User: The target is a lipocalin-like protein from Spirosoma, or one domain of it: MKQYLSLVVATLFVISACKTNAPVPETDLTLGLTGVYPLTSYQSGAVVRPLPDGAYSMKFTTSRLDNTHLSAVLTVTETPGSFDVATYTFELTRGSTADSLVNVSVQGTPVGSMSARTMDVTVQWDGRTRRVKAAR
The starting nanobody is: QVQLQESGGGLVQAGGSLRLSCKASGIILDFIAETWYRQAPGKERELVALILSDGKAYTVDSVKGRFTISRDNVQNTVYLEMNNLKPEDTAVYYCNAQLRKNMRMYWGQGTQVTVSS
How does it sit?

Model: All structures and binding outcomes here are computed, not measured. Numbering is sequential along each chain. The binder lies across the target's strands. In CDR2, L50 and Y58 meet target L65; in CDR3, Q98 hydrogen-bonds to target T87's backbone, flanked by M103 and M105. Framework D61 forms a salt bridge with target R64.

User: Binder M105 rests against target D84, V85, A86 and T87. Is the M105F mutant predicted to bind more strongly or more weakly?

Model: Far more weakly, with no reliable pose. A rigid ring probably cannot follow this strand as flexible methionine does.

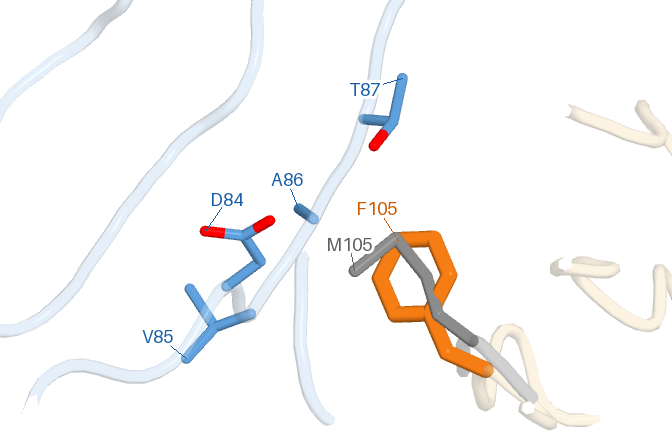
M105F beside target D84 to T87, with the old side chain gray, the new orange and target residues blue. In every panel, a dashed line is a polar contact in that particular model; the discussion ignores those that don't recur across predictions.

User: Binder K101, in CDR3, grazes target Q124. Does K101L improve predicted binding?

Model: No, it makes it much worse, and placement becomes uncertain. So light a contact doesn't explain that.

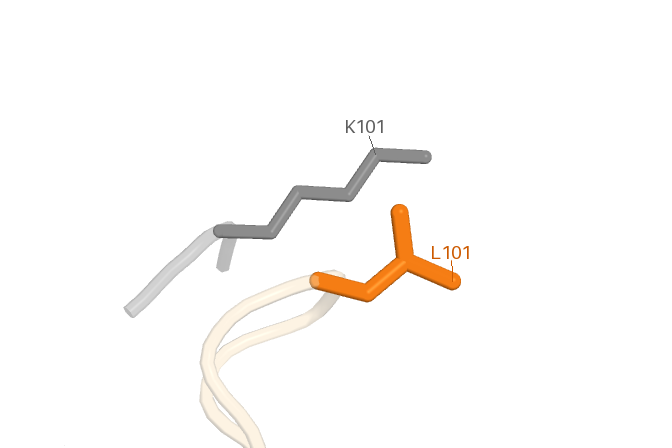
K101L, with no target residue close enough to draw.

User: Binder L50 leans on target L65, and R100 brushes target Q107. Should L50G with R100S be avoided?

Model: Yes, predicted binding drops sharply, with no dependable pose. Glycine may leave L65 uncovered, though either edit could be responsible.

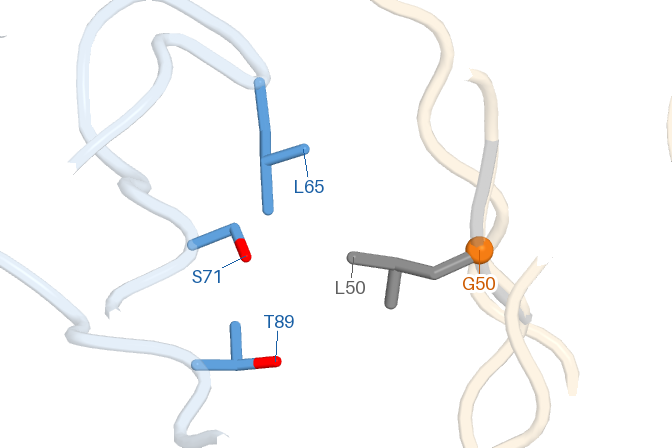
L50G, overlaid on the earlier pose, near target L65, S71 and T89.

User: Binder N102 skims target W125, D126 and G127. Does N102H, with L50H at the L65 contact, impair predicted binding?

Model: Yes, severely, and no clear pose emerges. Polar histidine may suit hydrophobic L65 poorly, but the edits aren't separated.

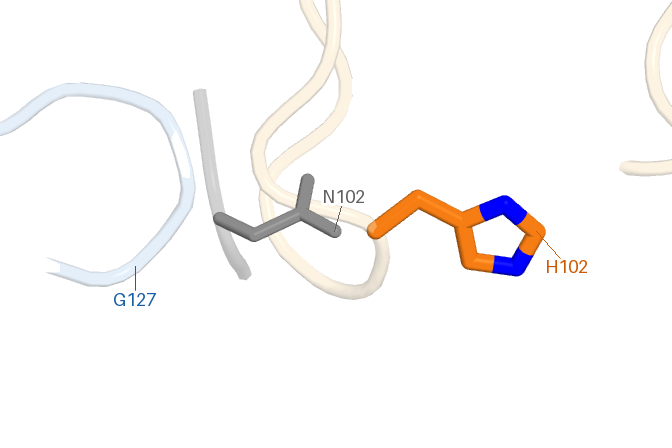
N102H, overlaid on the earlier pose, near target G127.

User: Binder Y58 covers target L65, D66 and H69. Is Y58Q expected to be stronger or weaker?

Model: Much weaker, without a settled pose. Glutamine probably lacks the flat face this patch needs.

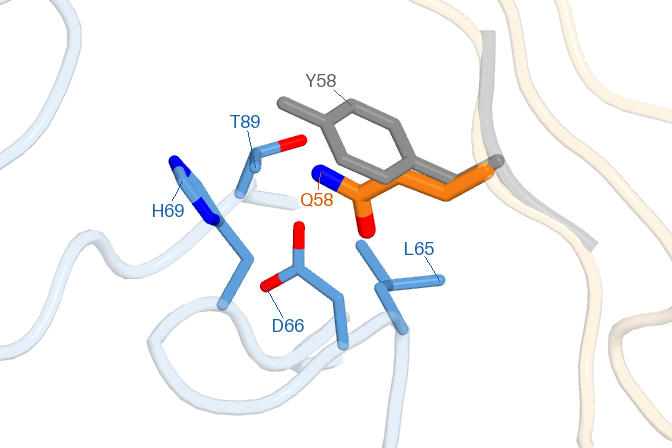
Y58Q, overlaid on the earlier pose, near target L65, D66, H69 and T89.

User: Do L50I and Y58F, both at the contact with target L65, improve predicted binding?

Model: Yes, and this becomes the best design so far. Both keep their contacts, and binder K101 gains a backbone hydrogen bond to target Q124. The tyrosine hydroxyl seems dispensable, though neither edit can take sole credit.

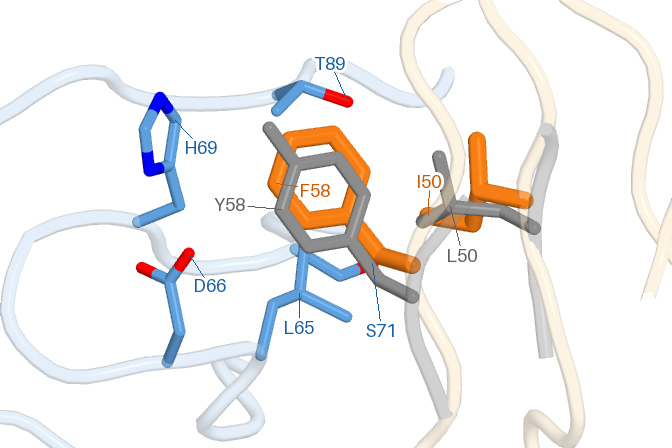
L50I and Y58F near target L65, D66, H69, S71 and T89.

User: Binder R100 now brushes target Q107 and Q124. Should R100K be avoided?

Model: On this design, yes: predicted binding drops. K100 makes no lasting contact, and K101's hydrogen bond disappears, perhaps because the loop shifts.

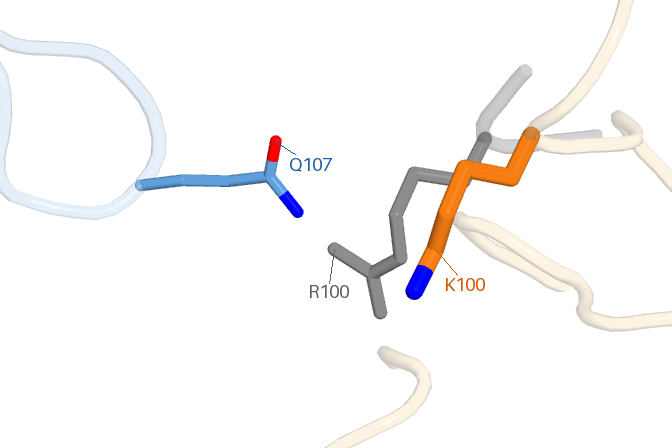
R100K near target Q107.

User: Binder F58 covers target L65, D66 and H69, while T59 grazes L65. Does F58L with T59R impair predicted binding?

Model: Yes, badly, leaving no trustworthy pose. Losing the ring is a plausible cause, but arginine could also interfere.

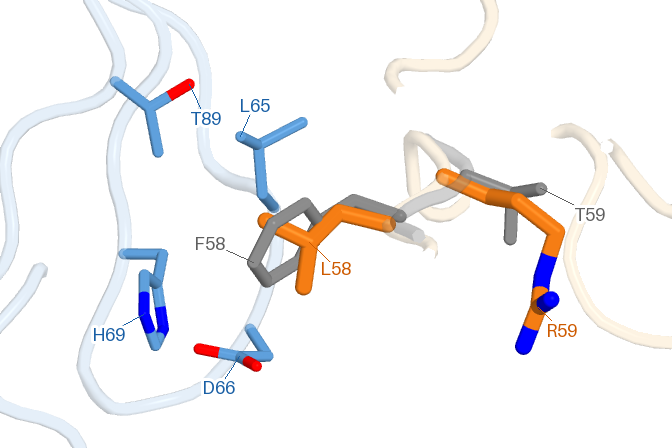
F58L and T59R near target L65, D66, H69 and T89.

User: Binder I32, in CDR1, contacts target Q107, and I50 contacts L65. Is I32Y with I50L predicted to be stronger or weaker than the best design so far?

Model: Far weaker, with uncertain placement. Leucine at 50 was compatible with the starting pose, so I suspect tyrosine's bulk, though it isn't isolated.

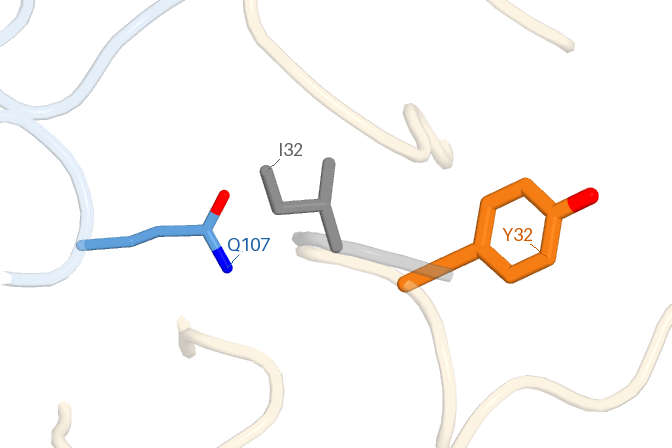
I32Y, overlaid on the earlier pose, near target Q107.

User: Binder I50 meets target L65, R100 brushes Q107 and Q124, and M105 now rests on D84 and A86. Do I50L, R100K and M105Q improve predicted binding?

Model: No, they make it far worse. L50 only grazes target T89, K100 loses contact, Q105 keeps just A86, and K101's hydrogen bond goes. R100K alone already hurt this design; the thinner packing probably adds to that.

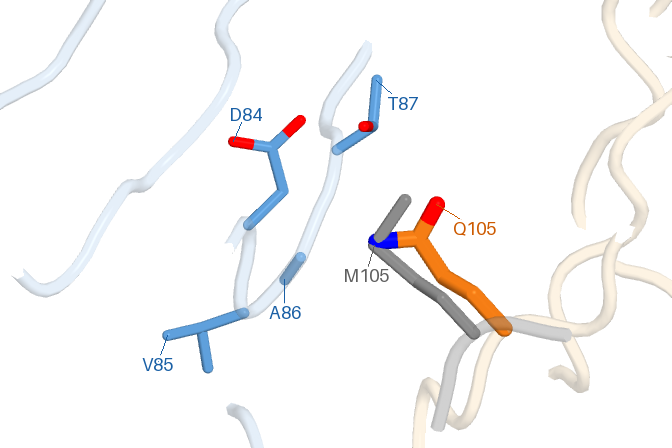
M105Q near target D84 to T87.

User: Binder S53, in CDR2, lightly touches target Q107. Should S53D, with F58L at the L65 patch, be avoided?

Model: Yes, predicted binding falls steeply and no firm pose remains. Both F58L mutants fare poorly, which suggests the ring matters, although each carries a second edit.

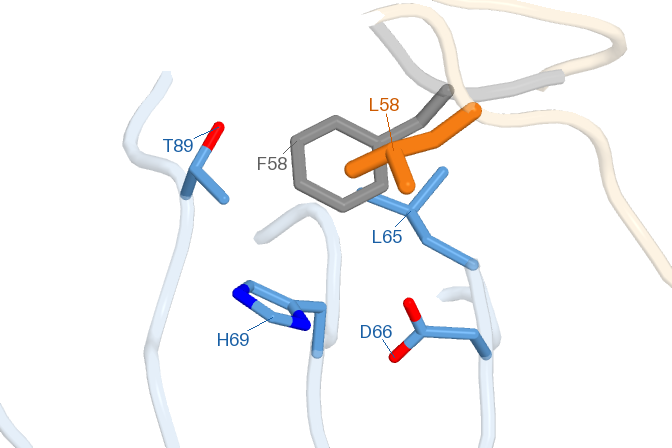
F58L near target L65, D66, H69 and T89.

User: Does I50V, at the contact with target L65, impair predicted binding?

Model: No, it stays about level, so the best design so far keeps I50. The shorter valine only skims L65 and T89, while binder S53 gains a hydrogen bond to target Q107, possibly compensating.

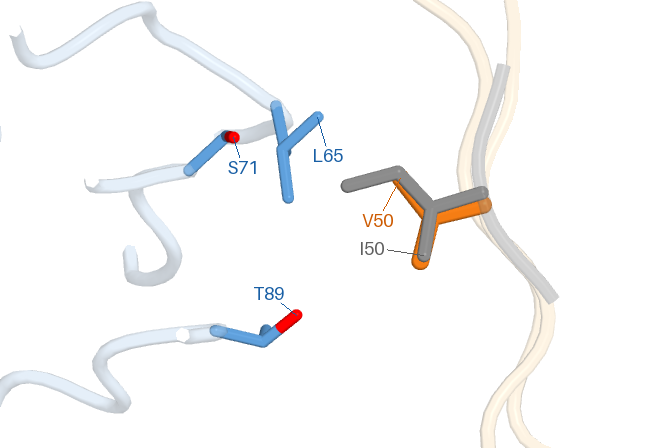
I50V near target L65, S71 and T89.

User: Binder M103 lies against target Y88, Q124 and W125. Is M103S, with I50L at the L65 contact, expected to be stronger or weaker?

Model: Weaker. L50 still meets L65, but S103 only grazes target V85, Q124, W125 and D126, and K101's hydrogen bond is lost. Serine is probably too small to pack against the aromatics, though I50L may contribute.

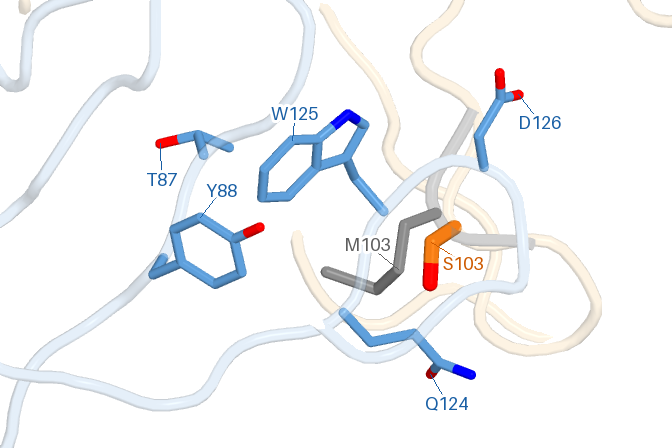
M103S near target T87, Y88, Q124, W125 and D126.

User: Binder L29 and A33 in CDR1, and L99 in CDR3, make no consistent target contact. Do L29I, A33Q and L99A improve predicted binding?

Model: Yes, and all three join the best design so far. Q33 hydrogen-bonds to target T89, while I29 and A99 stay out of contact and K101's hydrogen bond is lost. Glutamine's reach is a likely explanation, but the others could reshape the loops.

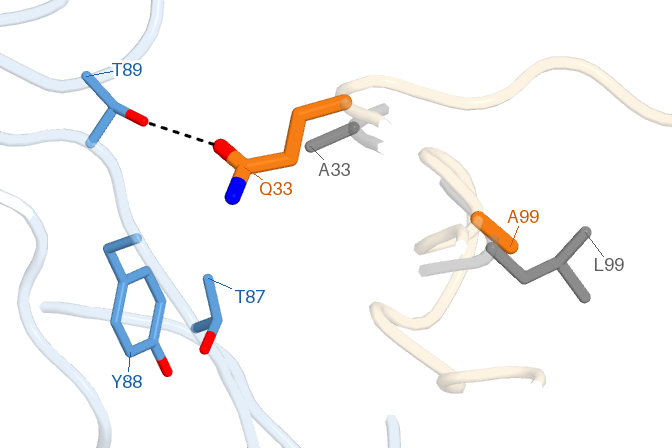
A33Q and L99A near target T87, Y88 and T89.

User: Binder Q33 bonds to target T89, and F58 covers L65, D66 and H69. Should Q33Y with F58W be avoided?

Model: Yes, predicted binding plunges, with no convincing pose. Tyrosine may break the T89 bond or tryptophan may crowd its patch; the two can't be told apart.

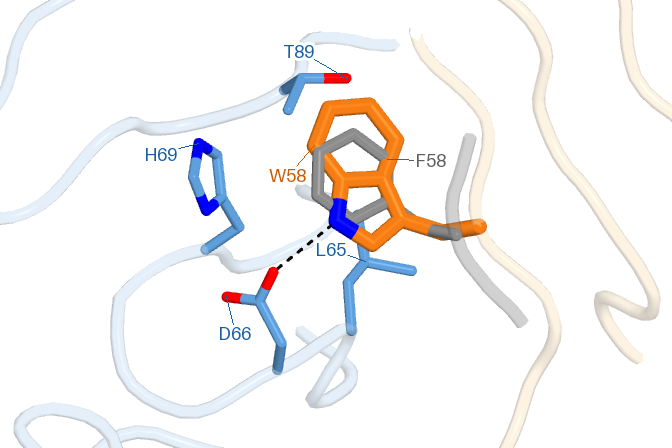
F58W near target L65, D66, H69 and T89.

User: Binder R100 still brushes target Q107 and Q124. Does R100K impair predicted binding of the best design so far?

Model: No, it improves it and is kept. K100 only grazes Q124, but K101's hydrogen bond returns and F58 also reaches target T89. The same edit hurt earlier, so its effect apparently depends on L29I, A33Q or L99A, perhaps through neighboring A99 altering the loop.

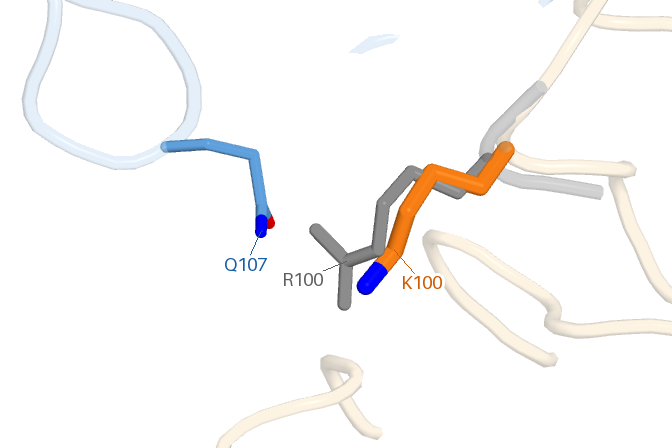
R100K near target Q107.

User: Which design is best overall?

Model: That last mutant, carrying L29I, A33Q, I50 in place of leucine, F58 in place of tyrosine, L99A and R100K. It has a confidently modelled interface and is predicted to bind far better than the start: QVQLQESGGGLVQAGGSLRLSCKASGIIIDFIQETWYRQAPGKERELVAIILSDGKAFTVDSVKGRFTISRDNVQNTVYLEMNNLKPEDTAVYYCNAQAKKNMRMYWGQGTQVTVSS

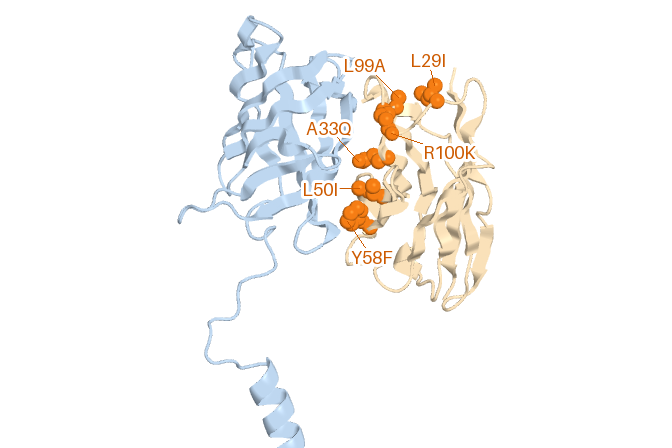
The final complex, with the target pale blue, the binder pale orange and changed side chains as orange spheres.

User: What does this target want from a binder?

Model: The predictions favor hydrophobic packing combined with hydrogen bonds. Target L65 suits isoleucine or valine at binder position 50 and phenylalanine at 58. Methionines suit 103, against target Y88 and W125, and 105, along D84 to A86. Binder I32 and L52 rest against target Q107 and T89, respectively.

Among polar contacts, binder Q33 bonds to target T89, S53 to Q107, Q98 to T87's backbone and K64 to L65's backbone, while D61 pairs with R64. The backbone of binder K101 and N102 engages target Q124, D126 and G127.

The predictions argue against glutamine at 58, phenylalanine at 105 and leucine at 101. Less certainly, since those edits came in combinations, they disfavor glycine or histidine at 50, leucine or tryptophan at 58, serine at 103, glutamine at 105 and tyrosine at 32 or 33. Lysine at 100 is favored only on the design already carrying I29, Q33 and A99.